Q: The target is the bacterial 23S rRNA (guanosine(2251)-2'-O)-methyltransferase RlmB.

Target sequence: MLSKRTKRSGARNNRHAQGGGFVAIDQPDLETILSSTENPFLLVLDGVQDPHNLGACLRTADGAGIHAVIAPRNRAVSITETVSRISCGAAENVPFVRVVNIVRTLELLREHGVNLVGTADGAESTSLYEVDFTGPTALVLGAEGKGIRRLTQENCDQVVRIPMLGRVDCLNVSVATGVCLYEALRQRIGHSK

Starting minibinder: SREEKIARNRLKIIIENVKNAKNEDSLPLIEAMERMLEEPMTAAQLARELESVLAQYQALGLKSEPARKAIEQMKELIALYRRMAAQ

Predicted starting complex, target first:
């Protein structure tokens, strides 16, 4: 793990969670992850603010073999004791990268050859199950009930929907994360053989 | 090279978006792009082939989200191939 250390103050300066620990890296460490990983598999969370949802997403990301989880600093909940506990240890294993500008981070990912796949509602969106996730991939999910913001969606290479057959038109973000990440994992496991 | 791997991944995404626009008239263009992945070609040759594909694809007049994305991505990849050819 490589992270940019800030100057240590005499007050409580704890970039490291005590007891639960997690890896928090900045933008330069994300580039290190990208350059050292042949086939990056990433999760971007744009607007997840509920600690229970974040903890669940981290747990899912760990289970699916995600190389980094990325979230904006000013629109995402930080790693807390609650998030760490809910994540069942994932907060200690999966790099969680907090970024200033999500759109610029998406541009960086594309420059490294990562396919950006956003989620959206709509008849024109491709089904999740029709997208190839076997290469460098970032799944981009947004806040509950709204999907990703229009500007974020415009910066994605593909936009997918999770097929919905009932009256409900969206899933909780942690559930949507599970559905998306494990379909991608299903493909990636089969491809690597 | 790394730049070649990035370009190949970009082309694969374009092919997928074109397929997802679900237009039978694009089938010869899909085949042309698949040949670009399979055959040894210089960056200059790849740029020229993709420029031809782009012109033909735009002429189809497709309005769907995957088609719009594919067009944007073709333009970006052509620029990348041209930069690679200039090296």
């Amino acid at each position: 793990m490589l992270s940019k250390r800030t100057k240590r103050s005499g007050a409580r300066n704890n970039r490291h969670a005590q007891g639960g620990g997690f890896v928090a890296i900045d933008q330069p460490d994300l580039e290190t992850i990208l350059s050292s990983t042949e086939n990056p598999f990433l999760l971007v969370l744009d607007g997840v603010q509920d600690p229970h949802n974040l903890g669940a997403c981290l747990r899912t990301a760990d289970g699916a073999g995600i190389h980094a989880v990325i979230a904006p600093r000013n629109r995402a909940v930080s790693i807390t004791e609650t998030v760490s506990r809910i994540s069942c240890g994932a907060a200690e294993n999966v790099p969680f990268v907090r970024v200033v500008n999500i759109v610029r981070t998406l541009e960086l990912l594309r420059e490294h050859g990562v396919n950006l796949v956003g989620t959206a509602d709509g008849a024109e969106s491709t089904s999740l199950y029709e997208v190839d996730f076997t290469g460098p991939t970032a799944l981009v999910l947004g806040a509950e009930g709204k999907g990703i913001r229009r500007l974020t969606q415009e910066n994605c290479d593909q936009v997918v929907r999770i097929p919905m057959l009932g009256r409900v038109d969206c899933l909780n973000v942690s559930v949507a994360t599970g559905v998306c990440l494990y379909e991608a994992l299903r493909q990636r496991i089969g491809h690597s053989k | 090279s790394r730049e070649e791997k990035i370009a190949r991944n970009r082309l694969k995404i374009i092919i997928e978006n074109v397929k997802n626009a679900k237009n039978e008239d694009s089938l010869p263009l899909i085949e042309a792009m698949e040949r670009m992945l399979e055959e040894p070609m210089t960056a200059a040759q790849l740029a020229r082939e993709l420029e031809s594909v782009l012109a033909q694809y735009q002429a189809l007049g497709l309005k769907s989200e995957p088609a719009r994305k594919a067009i944007e991505q073709m333009k970006e990849l052509i620029a990348l191939y041209r930069r690679m050819a200039a090296q």

A: All structures and outcomes here are computed predictions rather than measurements.

Q: The first trial is K69M, in binder helix 4. Lys69 hydrogen-bonds to the backbone of target Gln153, Glu154 and Cys156. What happens?

A: Predicted affinity is lower, so the start remains the parent sequence, the best so far. Met69 cannot be placed reliably, but its side chain cannot donate hydrogen bonds, which probably explains the loss.

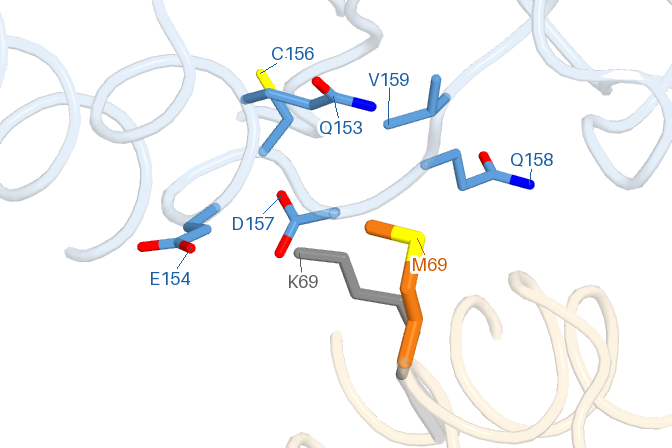
K69M near target Gln153, Glu154 and Cys156, with the old side chain gray, the new one orange and target residues blue. The close-ups each come from a single predicted structure, whose polar contacts are dashed; some don't hold up in repeat predictions, and the text doesn't count them.

Q: What about E16Q, in helix 1? Glu16 rests against target Val131 and Asp132, and hydrogen-bonds to Gln158 and the Asp132 backbone.

A: This is a predicted gain, and it enters the parent sequence. Gln16 keeps the packing without those hydrogen bonds, while binder Asn20 leaves target Thr126. Removing a negative charge beside Asp132 may relieve repulsion.

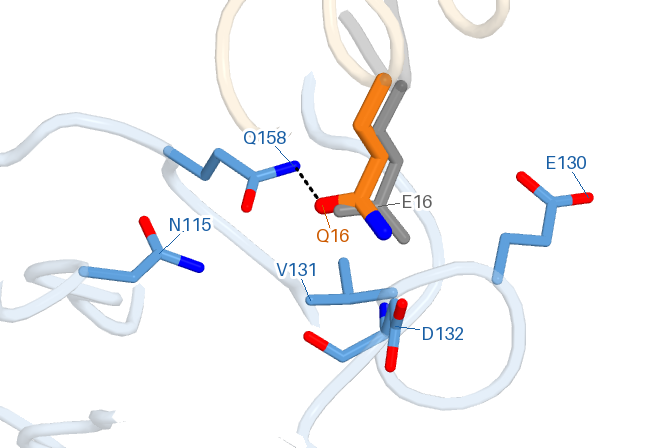
E16Q beside target Val131, Asp132 and Gln158.

Q: Leu80, in helix 4, has no consistent contact with the target. How does L80R fare?

A: It is expected to help, and is kept. Arg80 forms a salt bridge with target Glu111 and hydrogen-bonds to its backbone, plausibly putting an idle position to use. Binder Arg10 also gains a salt bridge with target Asp157 and settles against Arg110, despite their like charges.

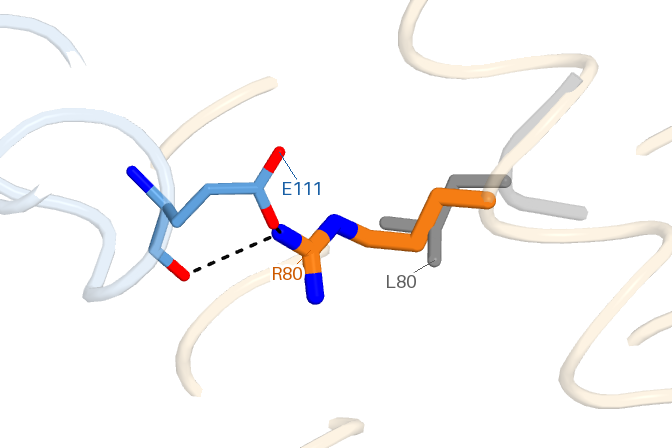
L80R with target Glu111.

Q: I6V shortens a helix 1 side chain that lies against target His112 and Gly113. What is the effect?

A: The predicted effect is positive, so Val6 joins the parent sequence. It touches the same residues, although binder Arg80 loses its backbone hydrogen bond. The contacts do not explain the gain.

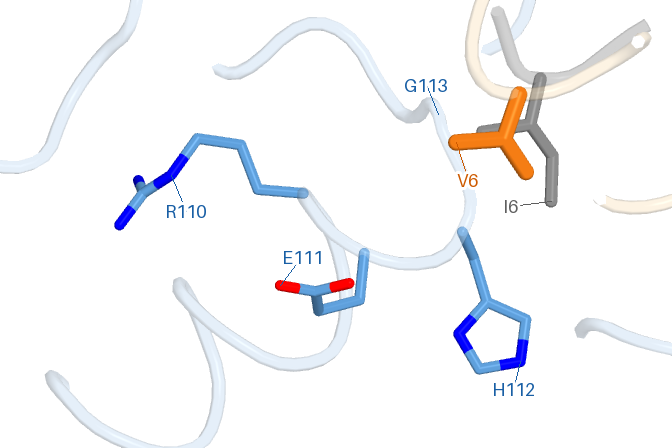
I6V next to target His112 and Gly113.

Q: Ile13, in helix 1, sits against target Asn115 and Asp157. What does I13L do?

A: It brings a large predicted loss and is dropped. Leu13 touches target Asp157 and Gln158 but not Asn115, and binder Asn9 loses contact with target Gly113. Since the two side chains are isomers, the fit probably depends on where they branch.

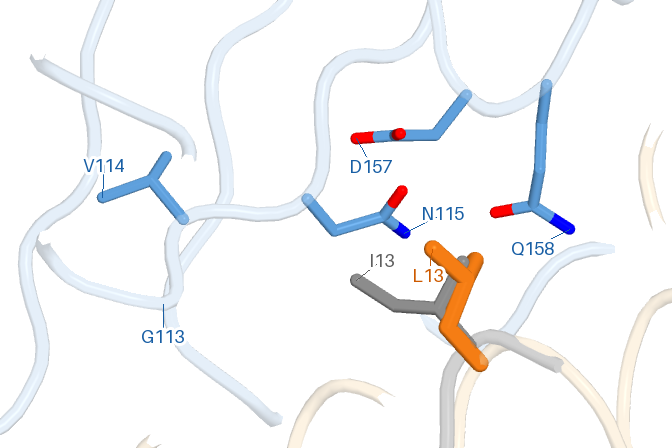
I13L among target Asn115, Asp157 and Gln158.

Q: And R10F? Arg10, in helix 1, leans on target Arg110 and pairs with Asp157.

A: Predicted affinity is much lower, so Arg10 stays. Phe10 only grazes those residues, and binder Arg68 loses its salt bridge with target Glu154. The likely cost is the charge pairing with Asp157, which a neutral ring cannot supply.

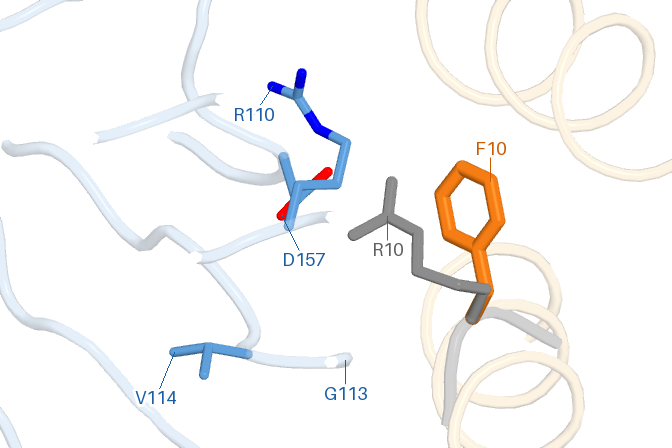
R10F near target Arg110 and Asp157.

Q: In the current parent sequence, Lys69 bonds to the backbone of target Glu154 and Cys156. How does K69H compare?

A: The change is expected to hurt and is set aside. His69 bonds to the target's Asp157 backbone and touches Asp157, Gln158 and Val159. New hydrogen bonds appear elsewhere, but the salt bridges of binder Arg68 and Arg80 disappear. Histidine may lack the reach and charge to serve lysine's backbone partners.

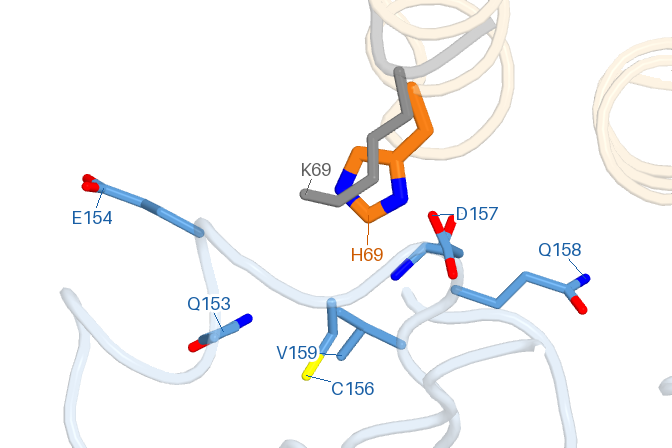
K69H with target Glu154, Cys156, Asp157 and Val159.

Q: Q16E+K69I alters that same lysine along with Gln16, which now only brushes target Asp132 and Gln158. What follows?

A: The predicted effect is strongly negative, and neither is kept. Glu16 makes only glancing contacts, while Ile69 rests on target Asp157 without the backbone bonds. Both changes may contribute, given the earlier results at these positions, but this trial cannot separate them.

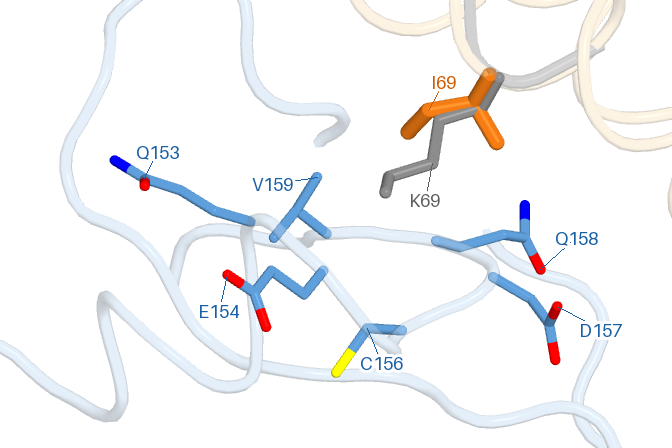
K69I near target Glu154, Cys156 and Asp157.

Q: Asn17, in helix 1, hydrogen-bonds to the backbone of target Asp157. What comes of N17Q?

A: A large predicted loss, leaving Asn17 in place. Gln17 makes the same bond, while binder Arg10 gains one to the target's Val114 backbone and binder Arg2 loses one to target His112. The longer side chain may fit awkwardly, but the contacts hardly explain so large an effect.

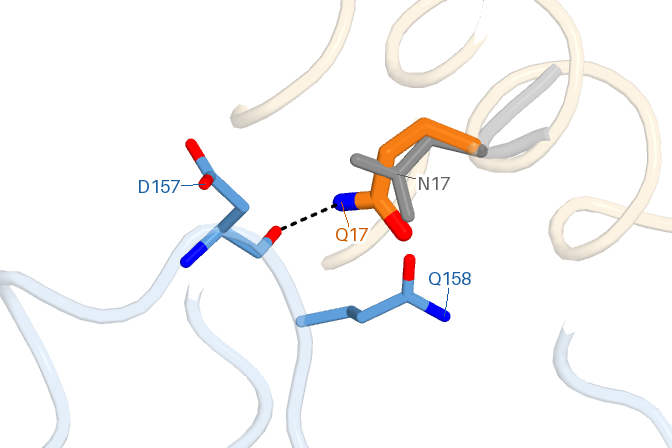
N17Q beside target Asp157 and Gln158.

Q: How about I13R+N20V, in helix 1? Ile13 contacts target Asn115 and Asp157, and binder Asn20 is back against target Thr126.

A: Predicted affinity is far lower, and the pair is discarded. Arg13 still touches Asn115 and adds a salt bridge and backbone hydrogen bond with target Asp132, while Val20 stays on Thr126. Binder Arg10 switches its salt bridge from target Asp157 to Glu111. Losing contacts with Asp157 may matter, though neither change can be blamed alone.

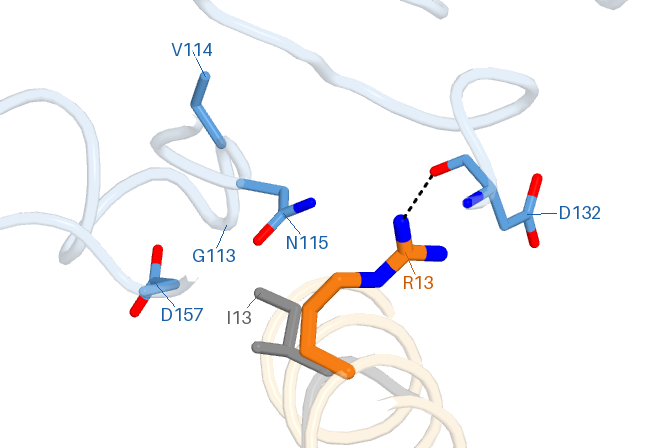
I13R among target Asn115, Asp132 and Asp157.

Q: V6Q puts a polar side chain where Val6 meets target His112 and Gly113. What is the result?

A: Predicted affinity is about the same, so Val6 remains. Gln6 touches only His112. Binder Arg10 and Arg80 gain bonds to the target backbone while binder Arg2 and Asn20 lose contacts, so the shifts may cancel.

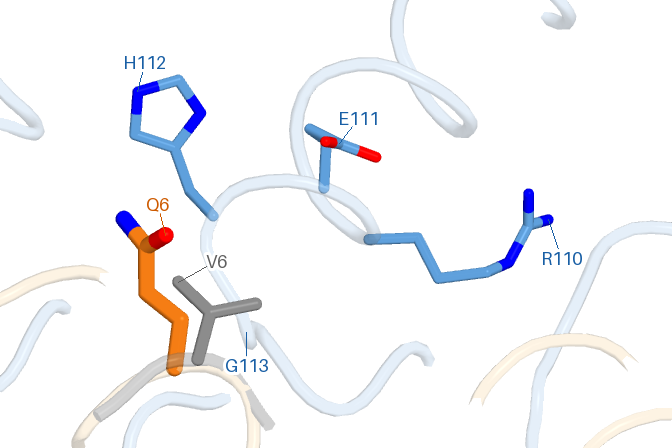
V6Q next to target His112 and Gly113.

Q: What does R10W do to the position that touches target Arg110 and pairs with Asp157?

A: The predicted effect is negative, and the parent sequence stands. Trp10 hydrogen-bonds to the Arg110 backbone, binder Glu76 gains a salt bridge with Arg110, and binder Arg68 loses its own with target Glu154. As with phenylalanine, the missing Asp157 pairing is a likely cause.

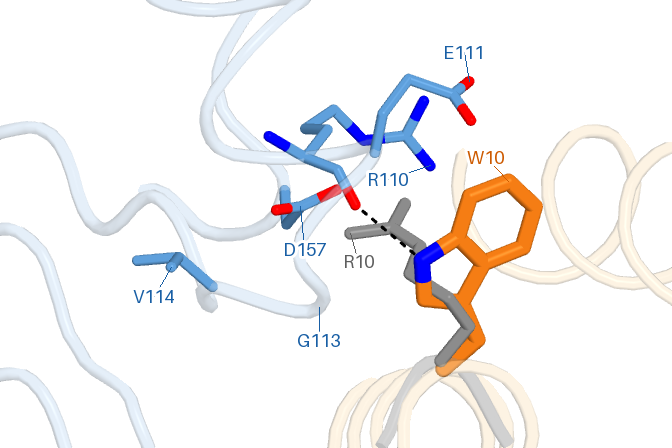
R10W with target Arg110 and Asp157.

Q: Lys5, in helix 1, only skims target Glu38. Does K5N matter?

A: The predicted effect is neutral, and Lys5 is retained. Asn5 has no lasting target contact, suggesting that the original one contributes little.

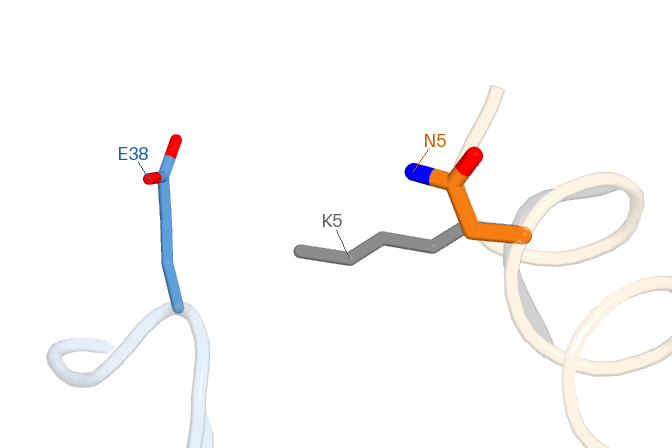
K5N with target Glu38.

Q: In N20L+E65L, Asn20 starts against target Thr126, and Glu65, in helix 4, lies near the similarly charged target Glu154. How does the pair do?

A: Predicted affinity is higher, and both enter the parent sequence. Leu20 lies against target Thr126 and Glu130, and Leu65 against target Glu124 and Val159. Binder Arg68 trades target Glu154 for Glu124, and binder Asn17 gains a hydrogen bond to target Gln158. Added nonpolar contact and reduced repulsion are plausible reasons, but neither change is tested alone.

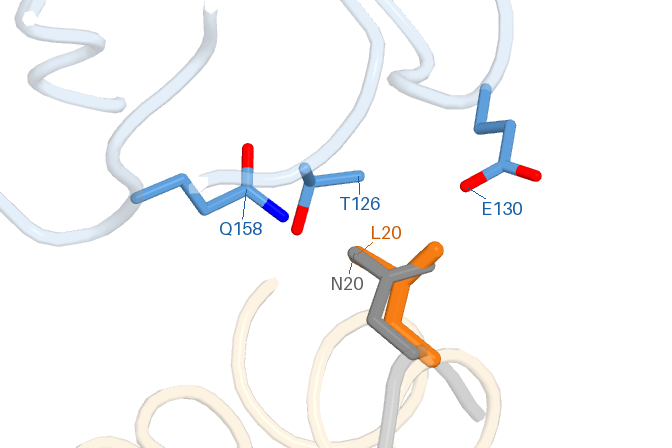
N20L beside target Thr126 and Glu130.

Q: Lys12, in helix 1, makes no persistent target contact. What about K12I?

A: Predicted affinity is essentially unchanged, so the change is not carried forward. Ile12 finds no steady partner either, which probably explains the indifference.

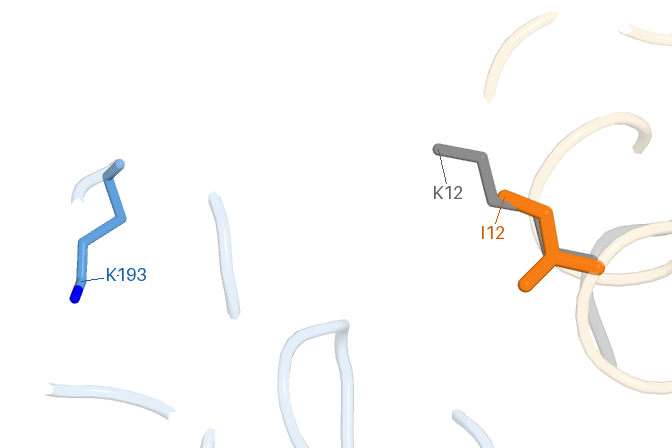
K12I with target Lys193.

Q: Which design is best overall?

A: The one carrying I6V+E16Q+N20L+E65L+L80R. Its predicted affinity is far higher than the start's, and its interface is modelled with confidence.

Final sequence: SREEKVARNRLKIIIQNVKLAKNEDSLPLIEAMERMLEEPMTAAQLARELESVLAQYQALGLKSLPARKAIEQMKELIARYRRMAAQ

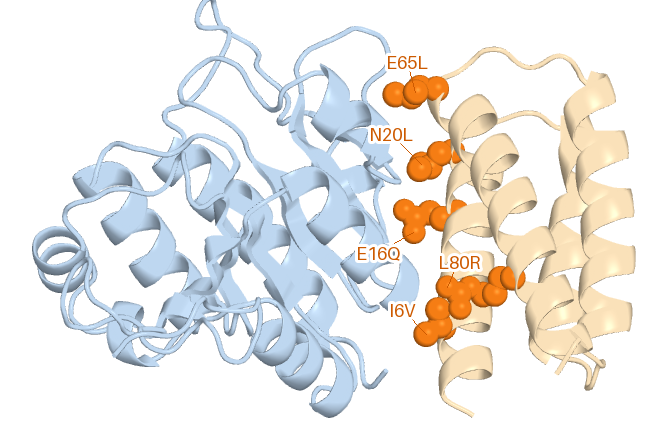
The final complex, with the target pale blue, the binder pale orange and side chains that differ from the start as orange spheres.

Q: What does this target want from a binder?

A: The predictions favor two helices gathered around target Asp157. On binder helix 1, that means arginine at 10 for the salt bridge, isoleucine at 13 for packing and the short amide of asparagine at 17 for a backbone bond. On helix 4, Gln73 also bonds to Asp157, while Lys69 reaches the backbone of target Gln153, Glu154 and Cys156.

Around this core, they favor valine or glutamine over isoleucine at binder position 6, neutral glutamine at 16, arginine at 80 facing target Glu111, and leucines at 20 and 65 taken together. Positions 5 and 12 tolerate the changes tried. The predictions argue against aromatic rings at 10, a negative charge at 16 and replacing Lys69, and even the conservative I13L and N17Q are expected to hurt greatly.